Minibinder mutations against a halobacterial response regulator receiver protein

The target is a response regulator receiver protein from Halobacteria.

Target sequence: MNDHTPDEPVDVLLIEDNPGDVRLTQEAFRATESDISFRVISDGKDAAMYFRQPEDAEPCPDLVLLDLNLPRKDGLAVLEVLEEELDYPPPVLVLSSSSAEEDITASYASAANAYLTKPDAMPEFTSMAEAIERFWIDAAQQPPAPA

Starting binder: SPPPLYALILHVLMLNGGGGGVKVAVSREEALERLRELKERDPELYERAVRLIKEADVEEIRREEERRMPRFARTRGFQEFLRILAEVKERLQQ

Predicted complex (target, then binder):
Amino acid sequence: MNDHTPDEPVDVLLIEDNPGDVRLTQEAFRATESDISFRVISDGKDAAMYFRQPEDAEPCPDLVLLDLNLPRKDGLAVLEVLEEELDYPPPVLVLSSSSAEEDITASYASAANAYLTKPDAMPEFTSMAEAIERFWIDAAQQPPAPA
Amino acid sequence: SPPPLYALILHVLMLNGGGGGVKVAVSREEALERLRELKERDPELYERAVRLIKEADVEEIRREEERRMPRFARTRGFQEFLRILAEVKERLQQ
């Protein structure tokens, strides 16, 4: 179970080897209202190893953003580790340059909780961050809208 | 454990706004429009999605995710997804 107190930042693990995309992703989330702490792993083998460590050695993130376009198909290996090694994996959102429906279906046949087309430019990164905030971040921090 | 089959439903109804990036559906009408577009673009995936929607048990999905990922289950987006799913399911059964 992913347990997050209301007073701590939401811990997002970004698995992405492109430094430009790392910067754009972080910038897009900085524009949102959520208090987010990013950790970045740029190598798929390091990411897989991170999740294989004992739970008390490394805290489990609240959310994982995973670029499938890592070298050597390491993105798929990370998904496999998440499925096999964690009793309560965090939500995993897969980012990919492809919008082909077959690739989307294959991602959902694995451990992914969502598949998001990786944006080309800053406005689309901002839209992606807002969607992620709405679906995976912004629940316990905001009361229901007044009737 | 593997993600529940509703993840494909979530993608089809709520998250896939076409080729320009992520756009969250905000209504039953927008979700139905996405299904119509999917039917034209990929009829086989459409038929699978419709079957999954008709078979979906919204309360079971809510209960399972509250147990599995309570933070996610309480987001506004997931609550909106369950509402829209229930409305689309009702429409497709008529």
């Amino acid at each position: 179970m992913n347990d997050h107190t209301p007073d701590e930042p939401v811990d997002v693990l970004l698995i992405e080897d492109n430094p430009g995309d790392v910067r754009l992703t972080q910038e897009a989330f900085r524009a949102t209202e959520s208090d987010i702490s990013f950790r970045v792993i740029s190598d798929g083998k390091d990411a897989a190893m991170y999740f294989r460590q004992p739970e008390d050695a490394e805290p489990c993130p609240d959310l994982v953003l995973l670029d499938l376009n890592l070298p050597r198909k390491d993105g798929l290996a990370v998904l496999e580790v998440l499925e096999e090694e964690l009793d309560y994996p965090p939500p995993v959102l897969v980012l990919s340059s492809s919008s082909a429906e077959e690739d989307i279906t294959a991602s959902y046949a694995s451990a992914a909780n969502a598949y998001l087309t990786k944006p080309d430019a800053m406005p689309e990164f901002t839209s992606m961050a807002e969607a992620i905030e709405r679906f995976w971040i912004d629940a316990a921090q905001q009361p229901p809208a007044p009737a | 454990s593997p993600p529940p089959l509703y993840a494909l439903i979530l993608h089809v109804l709520m998250l896939n706004g076409g080729g320009g990036g992520v756009k969250v559906a905000v209504s039953r009408e927008e979700a139905l429009e996405r299904l119509r577009e999917l039917k034209e673009r990929d009829p086989e995936l459409y038929e699978r999605a419709v079957r999954l929607i008709k078979e979906a048990d919204v309360e079971e999905i809510r209960r399972e995710e509250e147990r599995r990922m309570p933070r996610f289950a309480r987001t506004r987006g997931f609550q909106e997804f369950l509402r829209i799913l229930a409305e689309v399911k009702e429409r497709l059964q008529q």

All structures and effects on binding here are computed, not measured, and reflect how a structure prediction model judges the interface.

R71I/T75D is predicted to weaken binding. In the starting binder, loop residue T75 hydrogen-bonds to the backbone of target F135 and rests against F135 and W136, while R71 only grazes the target. A carboxylate may be unwelcome beside those rings, but the mutant has no reliable pose to show which mutation matters.

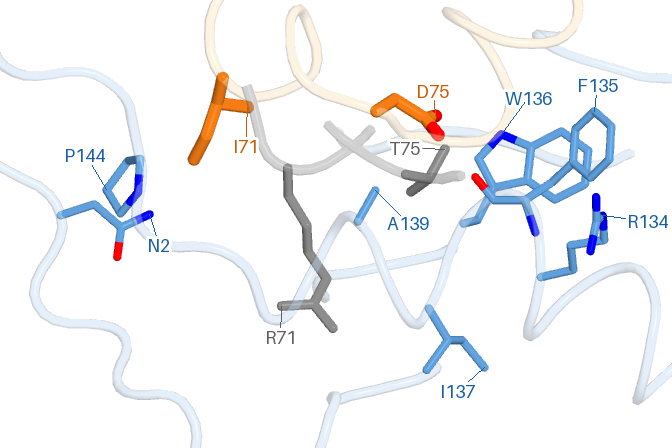
R71I/T75D near target F135, W136 and I137, with old side chains in gray, new ones in orange and target residues in blue. Dashes in these pictures mark polar contacts in a single prediction; the text counts only contacts that most of the models share.

V24E/F78N leaves computed binding about level. Loop residue V24 lies against target A131, R134 and F135, whereas glutamate just brushes the last two. Binder position 78 is peripheral either way. The pose shifts, and new packing of the binder's first helix on target N113 and A114 may offset its losses at F135.

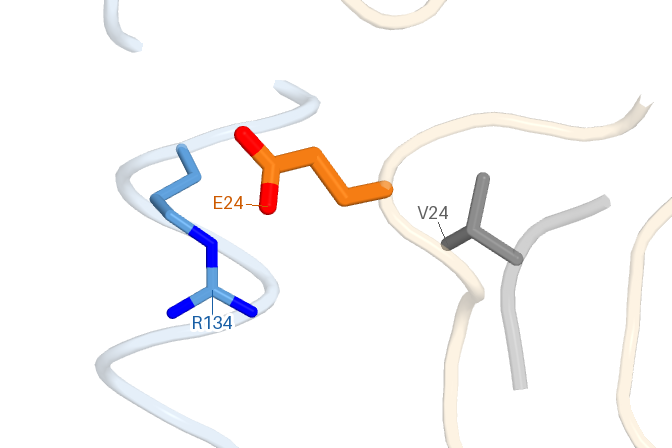
V24E beside target R134, with the old binder overlaid on the new pose.

With L10Y/R48W, predicted affinity falls. Tyrosine, in the first helix, meets target F135 as leucine does, and tryptophan in the third finds no steady partner. Binder M14, L15 and V24 come off F135 as T75, F78 and F81 make new contacts, apparently a poor exchange.

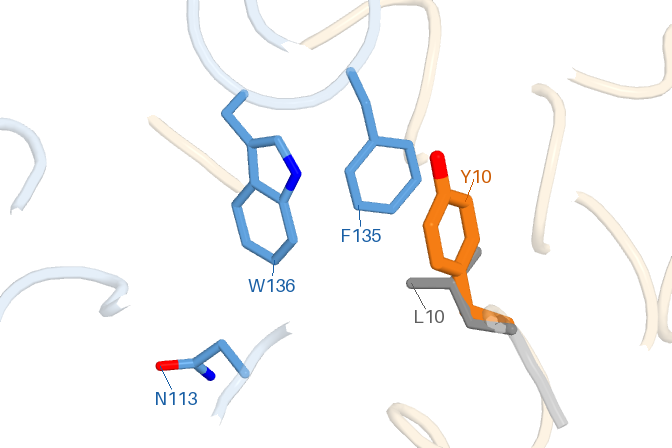
L10Y with target N113, F135 and W136.

G20H/G77A makes no real difference by the score. Histidine only skims target D120 and E124 from a binder loop. At position 77, the backbone hydrogen bond moves from target R134 to F135, and the new methyl group touches F135 and W136. The shifted pose takes the first helix off F135, so gains and losses may cancel.

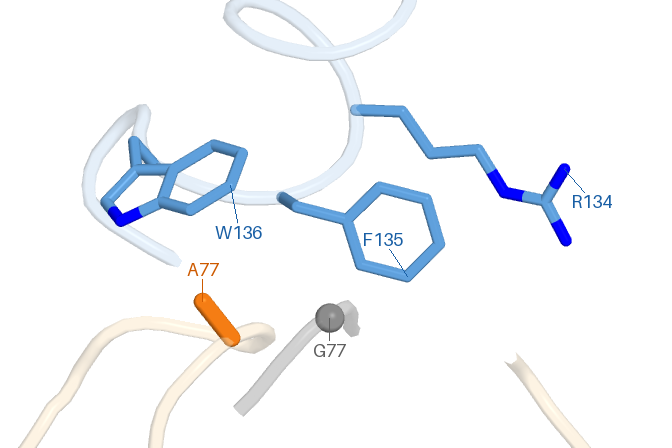
G77A with target R134, F135 and W136.

For V22L/R76F, the predicted effect is negative. Leucine keeps valine's place in the loop against target L116, M128 and A131. Phenylalanine, in the sixth helix, leans on target R134 but cannot replace the salt bridge from R76 to target D138. That loss may contribute, along with the broken bridge between binder R41 and target E101.

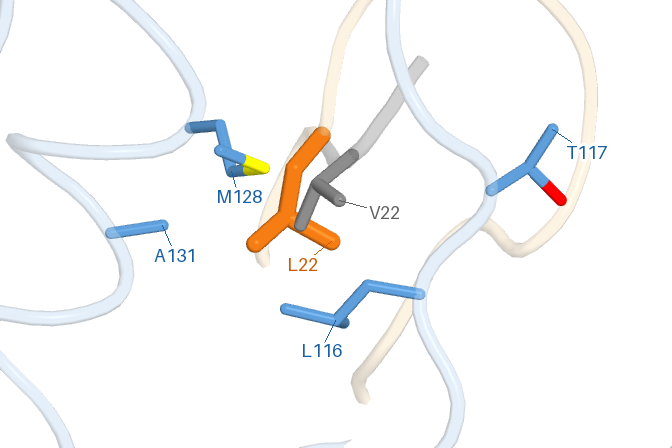
V22L among target L116, M128 and A131.

L8F/M14G is inferior by the score. In the first helix, phenylalanine lies more fully against target Y108 than leucine does, but glycine gives up methionine's contact with target F135, and the pose shifts. Glycine also tends to destabilize helices, which could add to the cost.

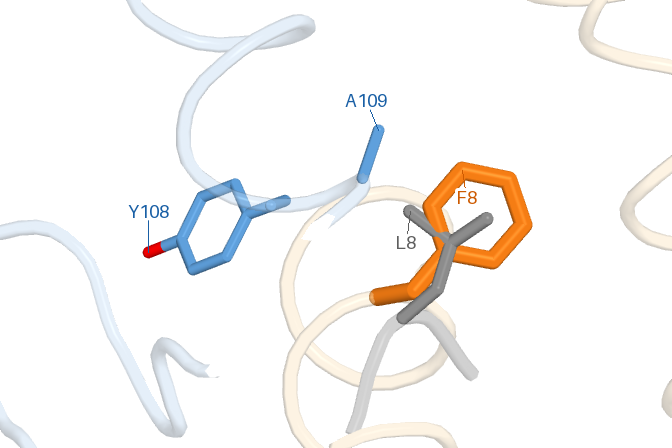
L8F beside target Y108 and A109, with the old binder superposed on the new pose.

P4R/A7L/M69S is predicted to strengthen binding greatly. Where proline has no steady contact, R4 hydrogen-bonds to the backbone of target S110 and A112. L7 extends alanine's packing on target Y108 to N113, and loop residue S69 trades methionine's contact with target P91 for a hydrogen bond to N113. The binder resettles, with E65 also bonding to N113 and V26 taking over from the first helix on target F135. Polar anchoring around the target's S110–N113 loop plausibly explains the gain, though no mutation is isolated. This mutant becomes the incumbent.

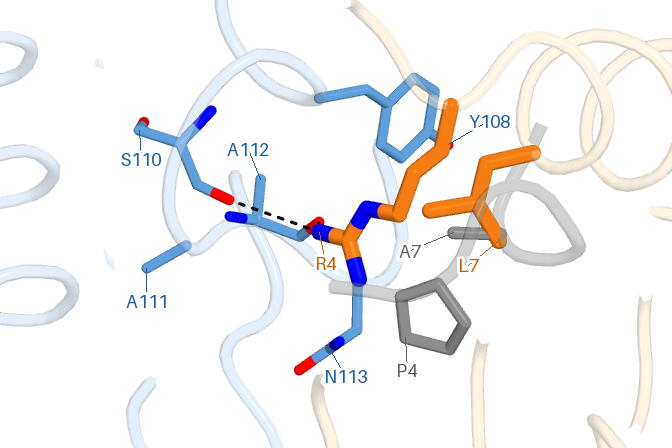
P4R/A7L against target Y108, S110, A112 and N113.

With L10I/R74N/R76L, computed binding goes down sharply. Binder position 10 moves from target W136 to F135. N74 lacks arginine's salt bridge to target D138 and hydrogen bond to Y88, and L76 leaves target F135 for D138, A139 and A140. Although R76 sits near the like-charged target R134, its hold on F135 may be worth more than relief from that repulsion.

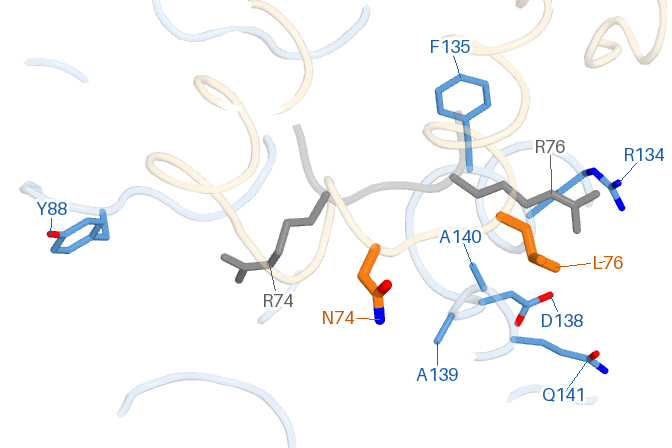
R74N/R76L with target Y88, F135, D138 and A140.

V22I/V24I brings a steep fall in predicted affinity. Each loop residue grows by one carbon: position 22 slides from target E124 and S127 toward L116 and A131, while position 24 adds A131 and R134 to F135. In the shifted pose, binder R4 and E65 lose their hydrogen bonds to target S110 and N113. Extra bulk here may unseat distant anchors.

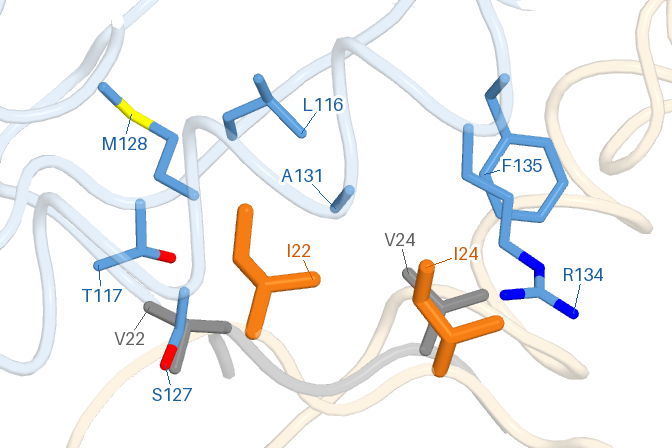
V22I/V24I against target L116, M128, A131 and F135.

The predicted effect of L7F/F78N is strongly negative. F7 still lies on target Y108 and N113 and adds a backbone hydrogen bond to Y108, while position 78 stays marginal. However, the pose moves, separating binder H11 from target I104 and binder E65 from N113. Since F78N is also part of a neutral mutant, the oversized ring is the likelier cause.

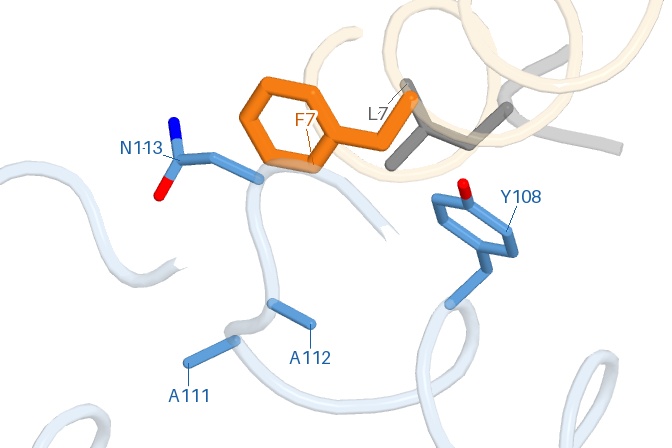
L7F beside target Y108 and N113.

R48P/R68I/R76Q is far inferior by the score. Binder R48 and R68 form salt bridges with target E101 and E83 respectively, and neither replacement keeps a steady contact. Q76 drifts from target F135 to D138 and A140. Lost charge pairing and a proline within the third helix could both contribute.

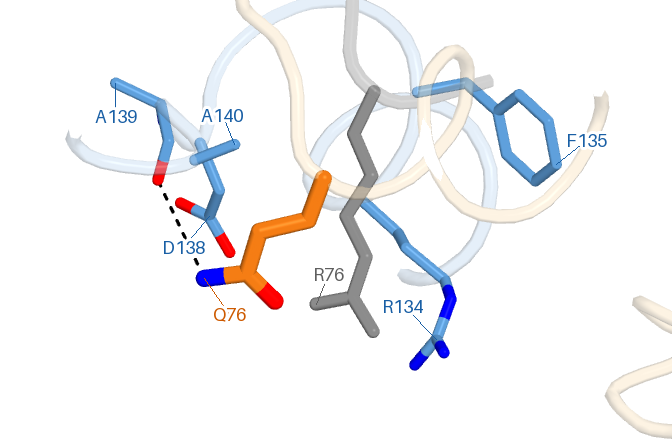
R76Q with target F135, D138 and A140.

For R4E/F72Y/R76G, predicted affinity falls a long way. E4 touches target Y108 but cannot donate arginine's hydrogen bonds to the S110 and A112 backbone. Binder Y72 preserves phenylalanine's packing on target P91, N113 and W136 and adds a backbone bond to N113, while G76 all but leaves target F135. The contacts point more toward positions 4 and 76 than toward the tyrosine.

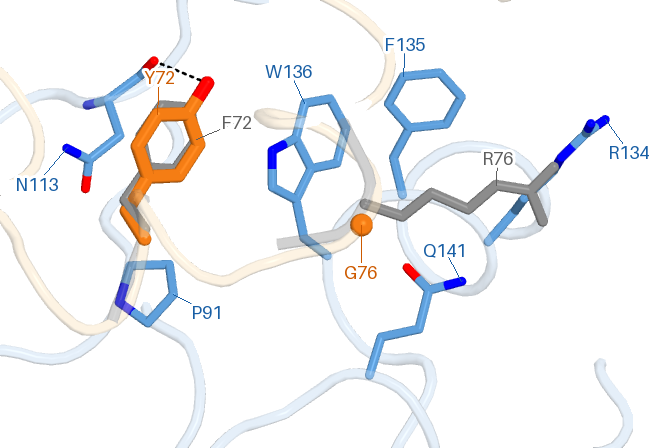
F72Y/R76G with target P91, N113, F135 and W136.

Computed binding goes down with M14F/V24I. Binder M14 has no steady partner in the incumbent, and phenylalanine only grazes target W136. I24 adds target A131 to F135, but binder V26 loses F135 and binder H11 no longer packs on target Y115. Both mutants carrying V24I lose ground, hinting that this loop has little room to spare.

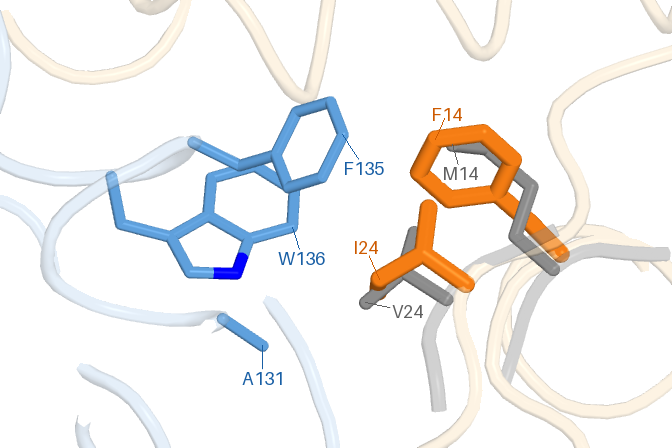
M14F/V24I near target A131, F135 and W136.

L15Q/R68L is predicted to weaken binding. L15, in the first helix, nestles against target L116 and W136, a hydrophobic surface that polar glutamine hardly reaches. L68 forfeits arginine's salt bridge to target E83. The pose holds, so these local losses are a plausible explanation.

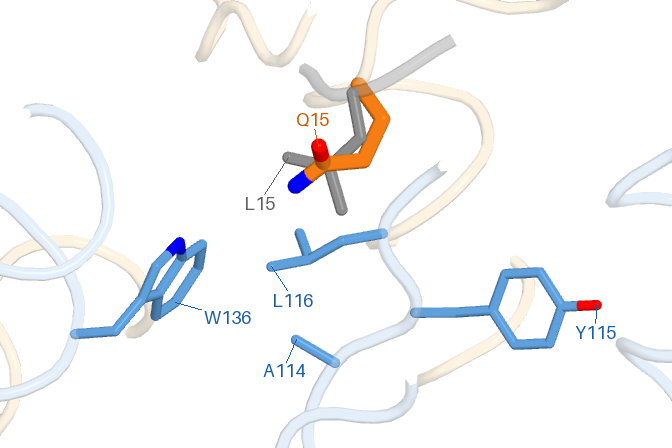
L15Q with target Y115, L116 and W136.

V22A/F72L/E80D has a large negative predicted effect. Alanine makes only glancing contact around target S127 and M128, where valine packs. Binder L72, in the fifth helix, keeps target W136 but releases P91 and N113. D80 gains a salt bridge to target R134, which apparently cannot make up for the thinner packing and shifted pose.

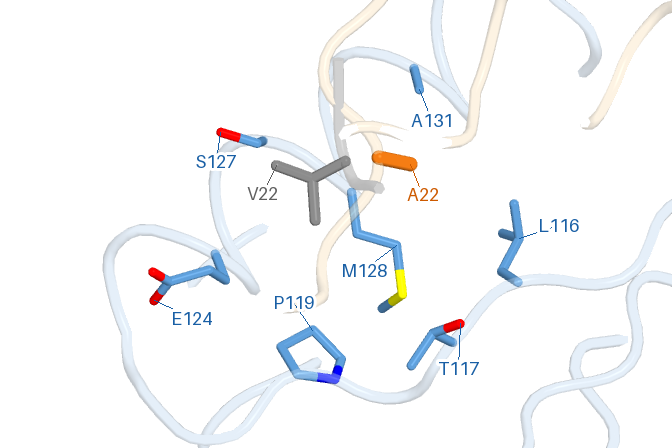
V22A near target L116, S127, M128 and A131.

With V22D/F72T, computed binding drops steeply. Aspartate, poorly suited to the nonpolar patch at target L116 and M128, makes little contact, and threonine retains only target W136. The binder shifts, and its E65 and S69 both lose their hydrogen bonds to target N113. An aromatic ring at 72 may help hold that region in place.

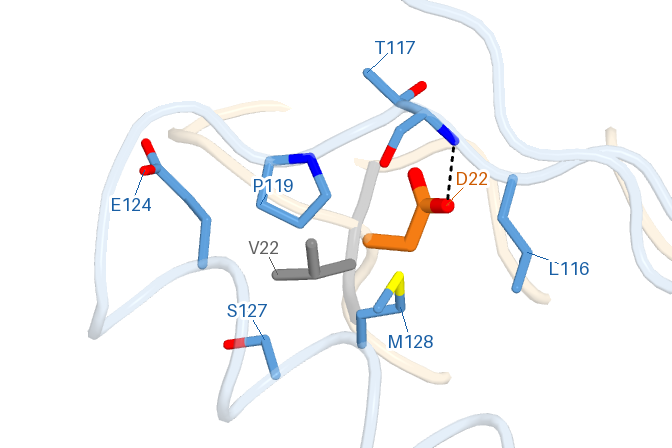
V22D near target L116, E124, S127 and M128.

L7V/R74E is superior by the score. V7 keeps target Y108 and N113 and also reaches strand residue A114, as does binder L10, while binder R4 gains a salt bridge to target E83. The compact valine may let the first helix sit closer. E74 gives up arginine's bonds to target Y88 and D138, so its contacts offer no reason for the gain, and its share is unknown. Both mutations are carried forward.

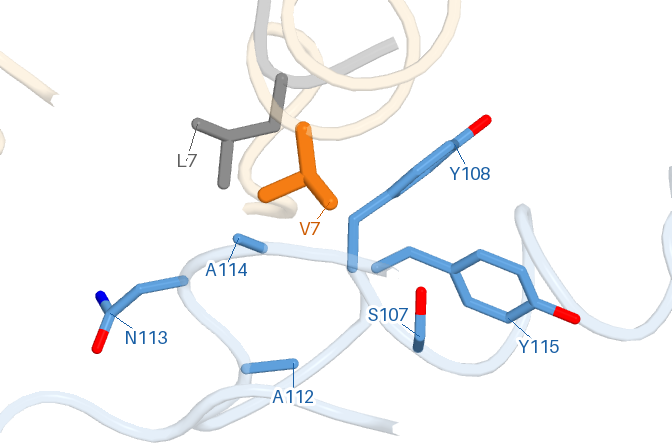
L7V against target Y108, N113 and A114.

The final incumbent, P4R/A7V/M69S/R74E relative to the start, is the best design overall, with a confidently modelled interface and much stronger predicted binding than the starting binder.

Final binder: SPPRLYVLILHVLMLNGGGGGVKVAVSREEALERLRELKERDPELYERAVRLIKEADVEEIRREEERRSPRFAETRGFQEFLRILAEVKERLQQ

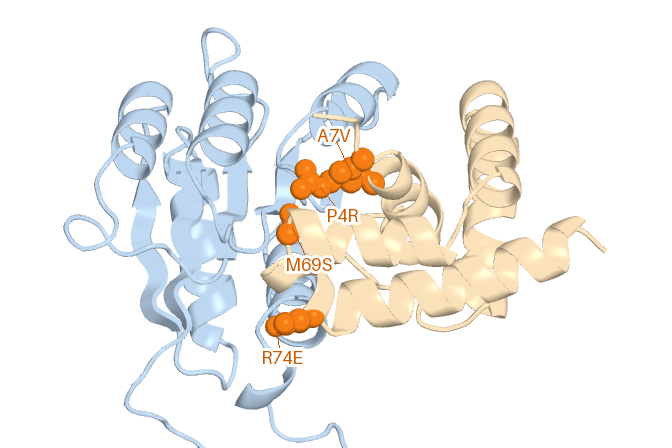
The final complex, with the target in pale blue, the binder in pale orange and side chains changed from the start as orange spheres.

The predictions favor a binder anchored around target Y108–A114, with arginine at 4 for the loop backbone and E83, a modest aliphatic residue at 7, and a small hydrogen-bonding side chain at 69 for N113. Binder H11 holds target I104 and Y115 throughout the best designs' first-helix contact. The hydrophobic surface at target L116, M128, F135 and W136 appears to suit leucine at 15, valines at 22, 24 and 26, and an aromatic ring at 72 that also spans P91 and N113. Arginines at 48 and 68 pair with target E101 and E83, and arginine at 76, lying on F135, is worth keeping, while the one at 74 is dispensable.

The predictions argue against added bulk at 24, resizing or charging 22, an aromatic ring at 7, a smaller side chain at 72, a polar one at 15 and an acid at 4. Every mutant combines several mutations, so these preferences for individual positions remain inferences.